# Fitting a nanobody to the helices of a DUF222 protein

An arginine, with a charged tip on a long hydrocarbon stem, sits beside a patch of leucines and alanines on our target, a DUF222 domain-containing protein from Mycobacterium sp. URHB0044. The binder was a nanobody of 114 residues. Every structure and outcome here was computed, and none comes from a binding measurement.

Target sequence: MFDGSECELIEVMGEATRDESTATAQRLLAVGRLYARRAVELAQWNTWRTDVTAEVAAEVSAAQNVSHARAVGQINYGRTLCERLPMVATVFLRGTIDFRMVSTIIA

Starting nanobody: QVQLVESGGGLVQVGGSLRLSCVVSGSNFVDMPIGWYRQAPGKRREMVADIDIFYKEKYAGSVKGRFTISRDNAKKTSYLQMNNVKPEDTGVYYCRLTFRGDYWGQGTQVTVSS

The two are predicted to dock like this:
């Protein structure tokens, strides 16, 4: 039987879980939005082929202090959420689904 | 916790312009859908404009081409630029935010006079 302080712990767990999902969504969406901006900019003045993913991955790696491979992974998720699954992105931002669910949906 | 405060309402002449502001506090504003609604006396509250988390704008047919919704994430503020206002634009304007809940401001009065 829960007393009042145990109810507060349950509420803290739930809020923290939603906050974690929301923060992950924000990070991945920021990456996807950066990719979209760079794709437009590089297409406008580039006279040779430039790998937009490589450019954005370098920026993501520097900003987050993560490996290039991890940055590319984030770009793939961020792009999918921004370009193909806007309703999933909205639910992810609310914190009502976690990254594991999102990765399953995208796979 | 989440609070929305509208401002910028008032009296405006037909054909004139007015900019409404909605300041959001207590939230992660940057990735939240935000919209503007209005209610004329004796009528139901109706959507005016909406901007989603990808900055895609939607407008009611009656305001399309005259009103512009925008957002400034650094200031946690949404704007509704009202141009070429008409008498039917008179009403109380509310901002709305949907984030883990449905939040409304208290509204700002816009009155269009000839």
């Amino acid at each position: 039987m829960f007393d009042g302080s145990e109810c507060e712990l349950i509420e803290v767990m739930g809020e923290a879980t939603r906050d974690e999902s929301t923060a992950t969504a924000q990070r991945l969406l920021a990456v996807g939005r950066l990719y979209a901006r760079r794709a437009v900019e590089l297409a406008q003045w580039n006279t040779w082929r430039t790998d937009v993913t490589a450019e954005v991955a370098a920026e993501v790696s520097a900003a987050q202090n993560v490996s290039h491979a991890r940055a590319v992974g984030q770009i793939n998720y961020g792009r999918t959420l921004c370009e193909r699954l806007p309703m999933v992105a909205t639910v992810f931002l609310r914190g009502t689904i976690d990254f594991r669910m999102v990765s399953t949906i995208i796979a | 916790q989440v609070q929305l405060v509208e401002s910028g309402g008032g009296l405006v002449q037909v054909g004139g312009s007015l900019r409404l502001s909605c300041v959001v506090s207590g939230s992660n504003f940057v990735d939240m859908p935000i919209g503007w609604y209005r209610q004329a006396p004796g009528k139901r509250r109706e959507m005016v404009a909406d901007i989603d988390i990808f900055y895609k704008e939607k407008y009611a047919g009656s305001v399309k081409g005259r009103f512009t919704i925008s957002r400034d994430n650094a200031k946690k503020t949404s704007y509704l630029q009202m141009n070429n206002v008409k008498p039917e634009d008179t009403g109380v304007y509310y901002c709305r935010l949907t984030f883990r809940g449905d939040y409304w401001g208290q509204g700002t009065q816009v009155t269009v006079s000839s």

Numbering runs sequentially along each chain and follows no antibody scheme. That arginine, target R33, formed a salt bridge with binder D31 in the CDR1 loop. Binder F54, in CDR2, rested on the nonpolar patch. In CDR3, F99 lay against target T22, and R100 paired with the acidic target residues E15 and D19. Each mutant was built from the best design so far, the working design, and compared with it.

## 1. Positions 31 and 100

The first mutant combined D to H at position 31 with R to K at position 100. Besides their salt bridges, D31 touched target L93, while R100 contacted R18 and R94 and hydrogen-bonded to T22. Computed binding went down, and the mutant was dropped. It could not be placed reliably on the target. Histidine lacks aspartate's negative charge and lysine lacks arginine's broad, forked tip, so either pairing may have suffered.

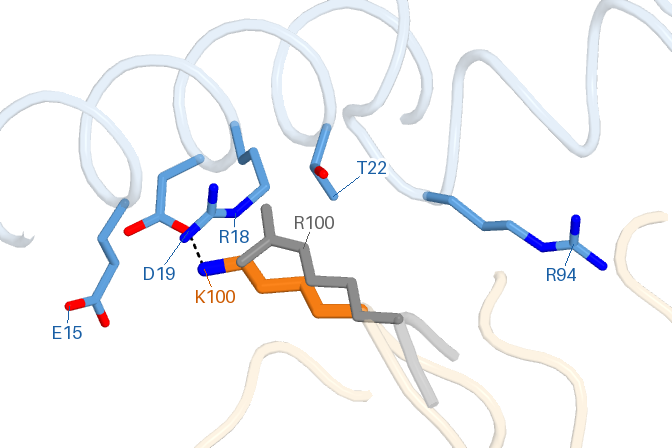
R to K at position 100 near target E15, R18, D19 and T22, with the old side chain gray, the new one orange and target residues blue. Dashes in these pictures mark polar contacts in a single prediction; only those that persist from model to model count as bonds in the text.

## 2. Positions 53 and 54

Next came I to T at position 53 and F to N at position 54. I53 only grazed target L29, R33 and L93, whereas F54 lay against L29, C82, P86 and A89. Predicted affinity decreased, so the starting design stayed. No dependable binding arrangement emerged, perhaps because smaller, polar side chains cover a greasy patch poorly.

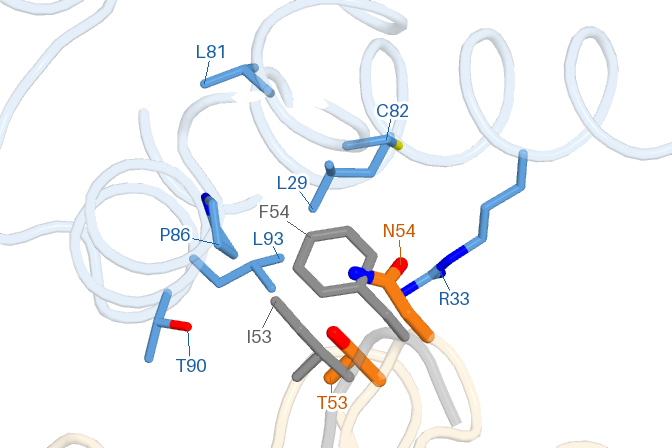
I to T at position 53 and F to N at position 54, laid onto the earlier pose near target L29, C82, P86 and L93.

## 3. Positions 32, 53 and 101

This mutant carried M to S at position 32, I to W at position 53 and G to H at position 101. Of the old residues, only I53 kept any contact with the target, and that was light. The combination sent computed binding down and was discarded. With its placement uncertain, there were no contacts to show which mutation was responsible.

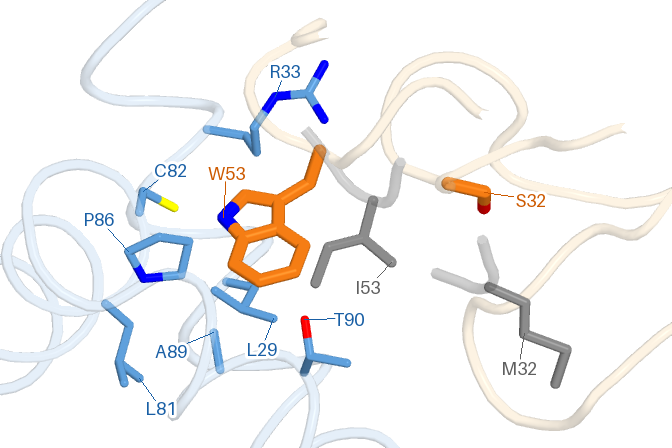
M to S at position 32 and I to W at position 53, with target L29, R33, P86 and A89.

## 4. Positions 53 and 99

I to L at position 53 reshaped the side chain skimming target L29, R33 and L93, while F to G at position 99 removed the ring lying on T22. Predicted affinity decreased, and neither was kept. The binding geometry was unclear; possibly leucine added too little to offset the missing ring.

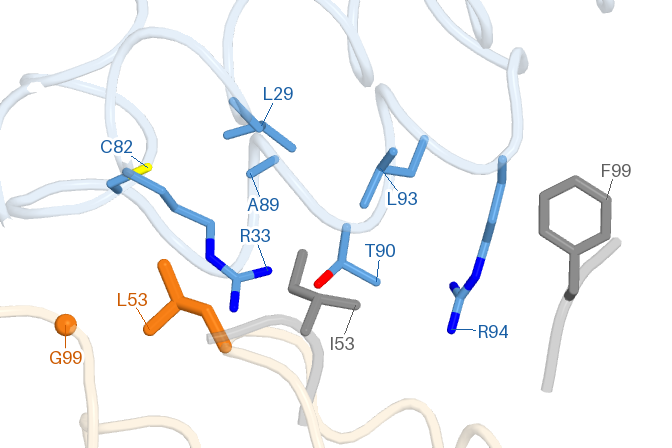
I to L at position 53 and F to G at position 99, with target L29, R33, L93 and R94.

## 5. Positions 31 and 53

D to F at position 31 removed the salt bridge to target R33, and I to W at position 53 enlarged a side chain that made only glancing contact. Computed binding went up, making this the working design.

F31 settled against target Q26, L29, A30 and L93. W53 covered L29, P86, A89 and L93 and formed hydrogen bonds with T90 and, through backbone, with R33. Binder F54 gave up C82 and A89. Burying nonpolar surface probably outweighed the lost charge pair, although the credit belongs to the two mutations together: W53 had also appeared in mutant 3.

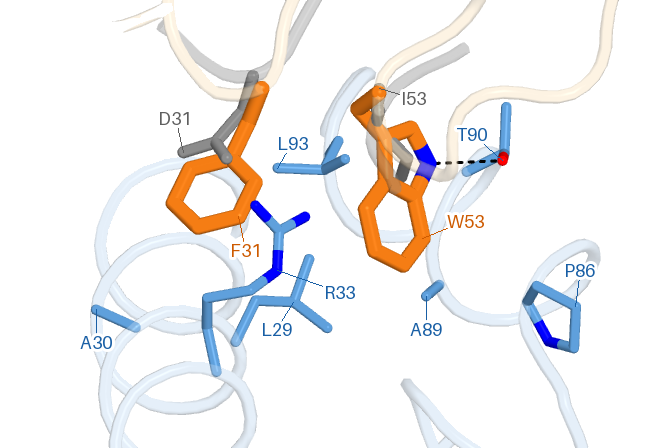
D to F at position 31 and I to W at position 53, with target L29, A30, R33, P86, T90 and L93.

## 6. Positions 53 and 54

W to R at position 53 replaced the ring spanning the nonpolar patch, and F to W at position 54 enlarged its neighbour on target P86. Predicted affinity decreased sharply, and the mutant was set aside. No trustworthy complex was found. Arginine would bring positive charge to a greasy surface near target R33, and the larger ring at 54 may have added crowding.

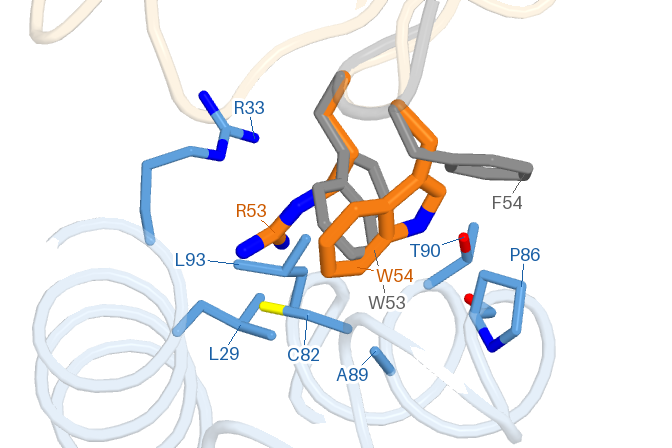
W to R at position 53 and F to W at position 54, laid onto the earlier pose near target L29, R33, P86 and L93.

## 7. Positions 33, 99 and 101

The mutations were P to S at position 33, F to G at position 99 and G to H at position 101. Binder P33 and G101 had no lasting target contacts, and F99 leaned on target T22. Predicted affinity increased, and all three were carried forward.

S33 stayed off the target, while G99 brushed R94 and H101 brushed E15. Elsewhere, binder R100 now rested on T22 and W53 on target R33. The loops may have gained freedom to seat these existing side chains. G99 and H101 had each appeared in a discarded mutant, which suggests that context mattered.

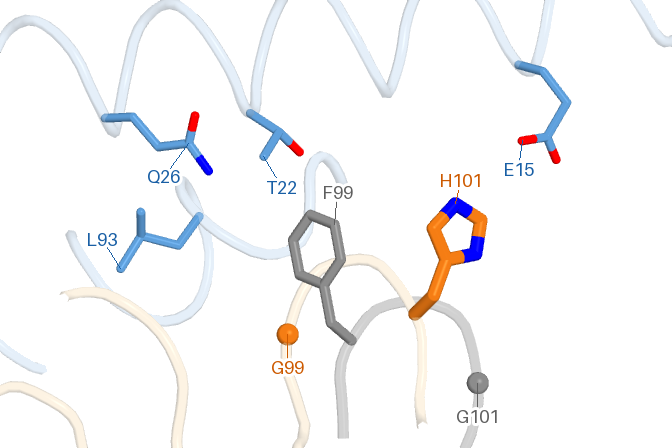
F to G at position 99 and G to H at position 101, with target E15, T22, Q26 and L93.

## 8. Positions 31 and 54

F to L at position 31 came with F to N at position 54. F31 by now touched target Q26, L29, A30, R33 and L93, and F54 sat on P86. Down went computed binding, and both phenylalanines stayed. L31 held only Q26 and L29, and N54 merely skimmed R33 and P86, so the smaller side chains probably left nonpolar surface uncovered.

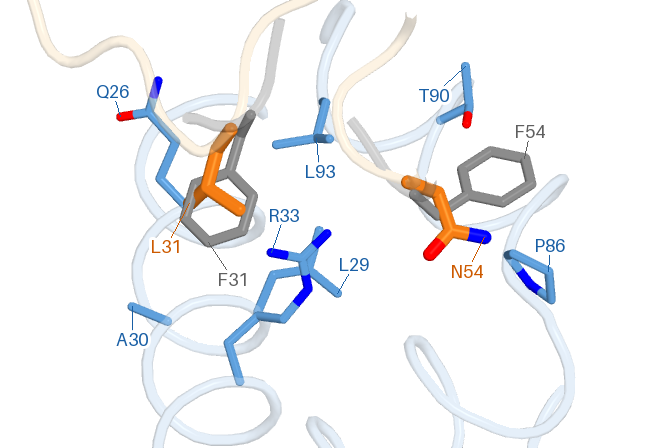
F to L at position 31 and F to N at position 54, with target Q26, L29, A30, R33, P86 and L93.

## 9. Positions 53 and 101

W to R at position 53 was paired with H to N at position 101. W53 was nestled among target L29, R33, C82, P86, A89 and L93, while H101 just reached E15. A large decrease in predicted affinity ruled this mutant out. Its position on the target was unresolved, as in mutant 6, which makes their shared arginine the likelier cause.

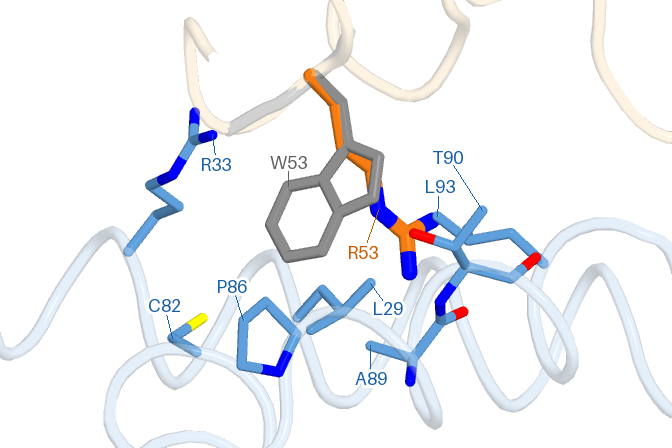
W to R at position 53, laid onto the earlier pose near target L29, R33, P86, T90 and L93.

## 10. Positions 31, 54 and 55

This mutant had F to Y at position 31, F to L at position 54 and Y to W at position 55. F31 lay across target L29, A30 and L93, F54 touched P86, and Y55 grazed R33. Computed binding went down steeply, leaving the working design unchanged. No reliable complex was available to explain this, though tyrosine's hydroxyl at 31 could be awkward to bury.

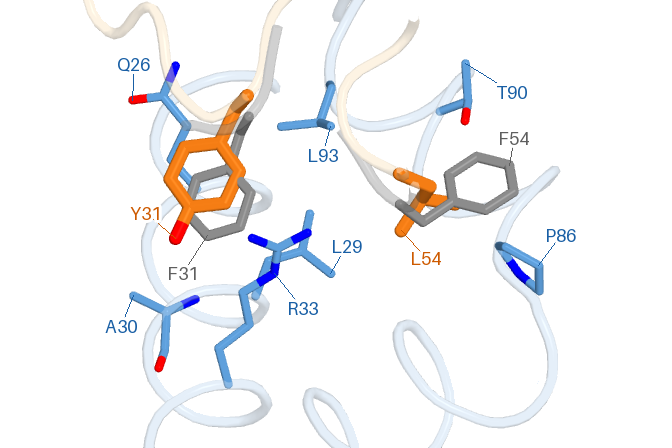
F to Y at position 31 and F to L at position 54, with target L29, A30, P86 and L93.

## 11. Positions 28, 31 and 99

N to V at position 28 joined F to S at position 31 and G to L at position 99. N28 and G99 lightly touched target Q26 and R94 respectively, while F31 spread from Q26 to L93. Predicted affinity decreased greatly, and the mutant was dropped.

V28 still only brushed Q26, and S31 was reduced to a hydrogen bond with that residue. L99 gained T22 and L93, and binder R100 gained R94, but these apparently could not make up for the missing ring.

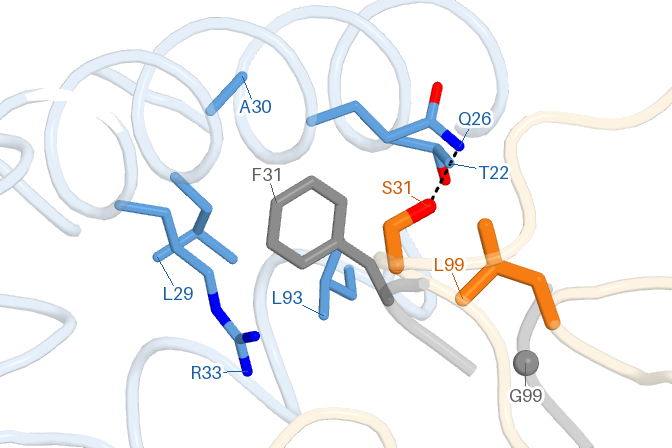
F to S at position 31 and G to L at position 99, with target T22, Q26, L29, A30 and L93.

## 12. Positions 28, 54 and 99

Here the mutations were N to R at position 28, F to L at position 54 and G to E at position 99. The old residues met target Q26, P86 and R94 respectively, only F54 firmly. Computed binding went down, so none was retained.

R28 remained loose beside Q26, L54 kept P86, and E99 skimmed T22, Q26, L93 and R94 without forming a salt bridge. Binder R100 gained R94, but W53 lost P86, hinting that the ring at 54 helped position its neighbour.

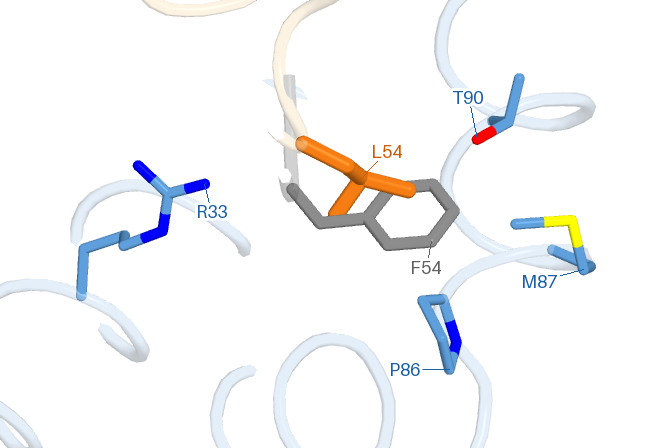
F to L at position 54, with target R33, P86, M87 and T90.

## 13. Positions 28, 99 and 100

N to D at position 28 and G to E at position 99 replaced light contacts with target Q26 and R94. R to K at position 100 altered the partner of E15 and D19. The decrease in predicted affinity was large, and the working design stood. The mutant found no convincing placement. Lysine may have bridged the target's acids less well, and E99 may have repelled them.

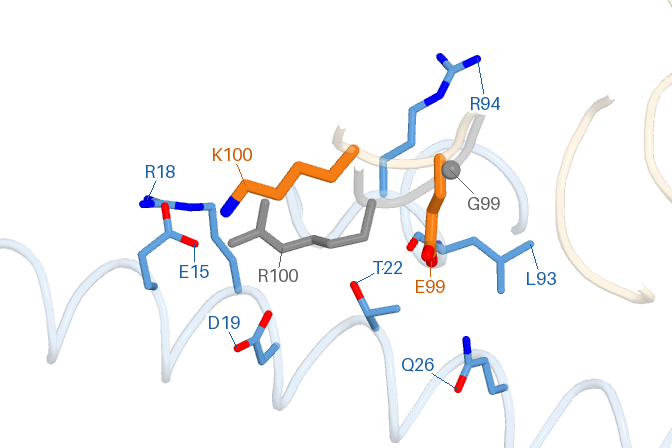
G to E at position 99 and R to K at position 100, laid onto the earlier pose near target E15, R18, D19 and R94.

## 14. Positions 53 and 56

W to F at position 53 shrank the ring that covered the patch and hydrogen-bonded to target T90. K to V at position 56 changed a residue without persistent target contact. Computed binding went down, and the pair was discarded.

V56 stayed clear of the target. F53 kept L29, R33, L93 and the backbone hydrogen bond, but lost C82, P86, A89 and the bond to T90. Binder F54 recovered C82 and A89, while F31 slipped off L29 and R33. Tryptophan's size and ring NH probably both helped here.

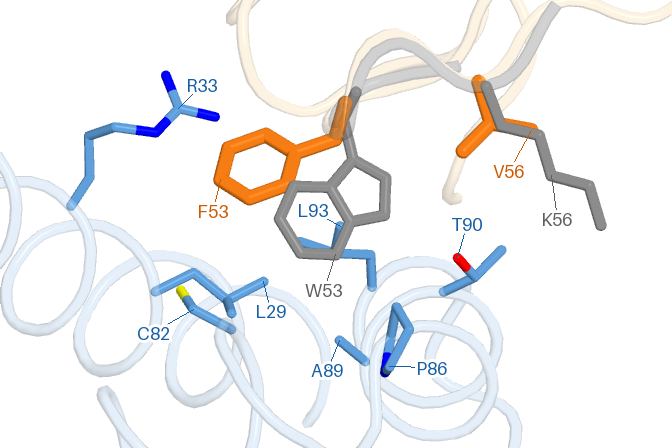
W to F at position 53 and K to V at position 56, with target L29, C82, P86, A89 and T90.

## 15. Positions 31 and 54

F to W at position 31 enlarged the ring over target L29, A30 and L93, and F to L at position 54 removed the one on P86. With predicted affinity decreasing, neither went forward. W31 reached the same residues as F31, and L54 hardly met P86. Binder W53 lost P86, as in mutant 12, again suggesting a supporting role for F54.

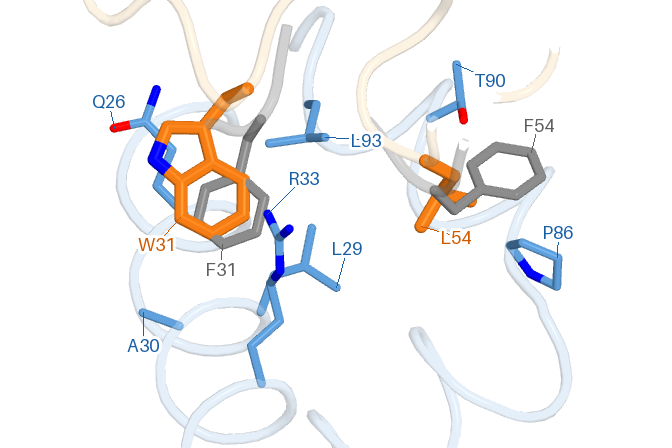
F to W at position 31 and F to L at position 54, with target L29, A30, R33, P86 and L93.

## 16. Positions 30, 31 and 100

This mutant combined V to K at position 30, F to I at position 31 and R to Y at position 100. V30 grazed target R33, F31 covered the adjoining patch, and R100 bridged E15 and D19. Computed binding went far down, and the mutant was abandoned. Its placement was unreliable, but each mutation had a plausible cost: positive charge near R33, a lost ring, and lost salt bridges.

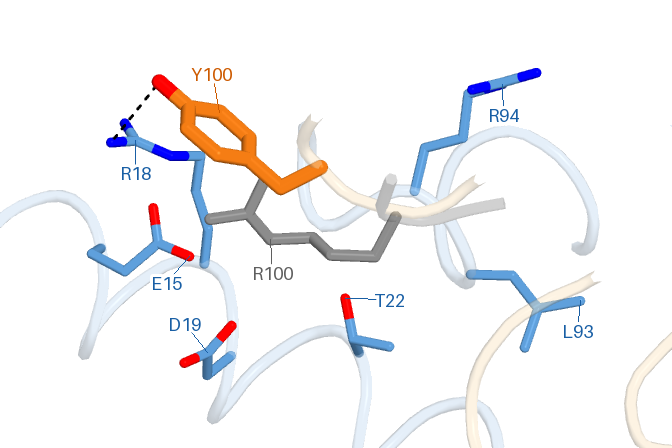
R to Y at position 100, with target E15, R18, D19 and T22.

## 17. Positions 28 and 34

N to Q at position 28 lengthened a side chain that just reached target Q26. I to A at position 34 trimmed one with no regular target contact. Predicted affinity increased, and this became the working design. Q28 now lay snugly against Q26, probably thanks to its extra methylene. A34 remained off the target, although an indirect effect on the loop cannot be excluded.

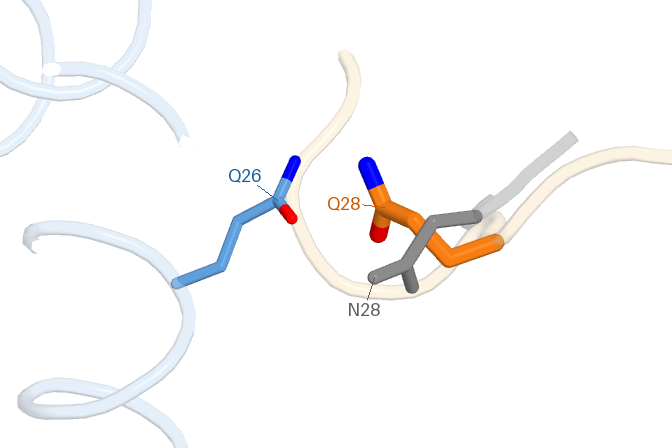
N to Q at position 28, with target Q26.

## 18. Positions 31 and 53

F to L at position 31 and W to Y at position 53 replaced both rings that shared target L29, R33 and L93. Computed binding went down a long way, and neither mutation was kept. No credible complex emerged. In line with mutants 8 and 14, smaller side chains probably covered the patch less completely.

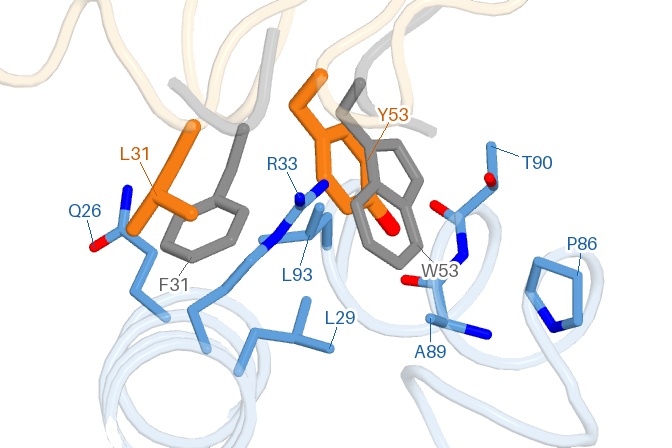
F to L at position 31 and W to Y at position 53, with target L29, R33, P86, T90 and L93.

## The final design

The best design was mutant 17, which accumulated Q28, F31, S33, A34, W53, G99 and H101. Its predicted affinity was far higher than the start's, and its modelled interface was moderately confident.

Final sequence: QVQLVESGGGLVQVGGSLRLSCVVSGSQFVFMSAGWYRQAPGKRREMVADIDWFYKEKYAGSVKGRFTISRDNAKKTSYLQMNNVKPEDTGVYYCRLTGRHDYWGQGTQVTVSS

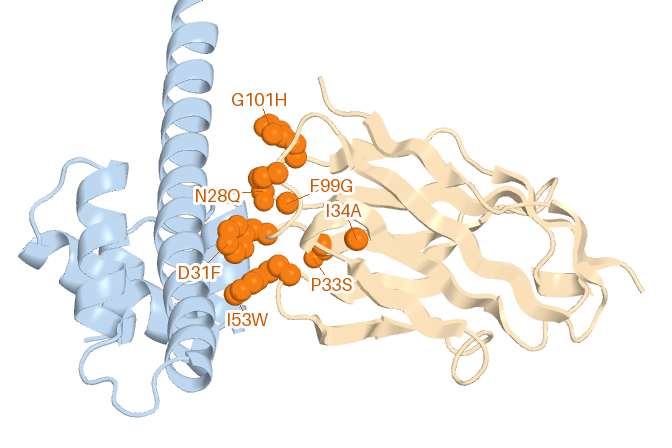
The whole final complex, with the target pale blue, the binder pale orange and side chains that differ from the start as orange spheres.

## What this target wants from a binder

The predictions favor aromatic cover for the nonpolar patch around target L29 and L93. Phenylalanine at binder position 31 spanned Q26, L29, A30, R33 and L93. Tryptophan at 53 reached from L29 to P86 and A89 while hydrogen-bonding to T90, and phenylalanine at 54 rested on P86 and M87. They also favor arginine at 100, pairing with E15 and D19 despite the like charge of nearby R18, and more tentatively glutamine at 28 against Q26.

The predictions argue against smaller or polar side chains at 31 and 54, a smaller ring or positive charge at 53, and replacing R100. Larger rings at 31 or 54 brought no predicted gain in the combinations tried. Every mutant changed several positions, so these preferences are inferences from recurring patterns.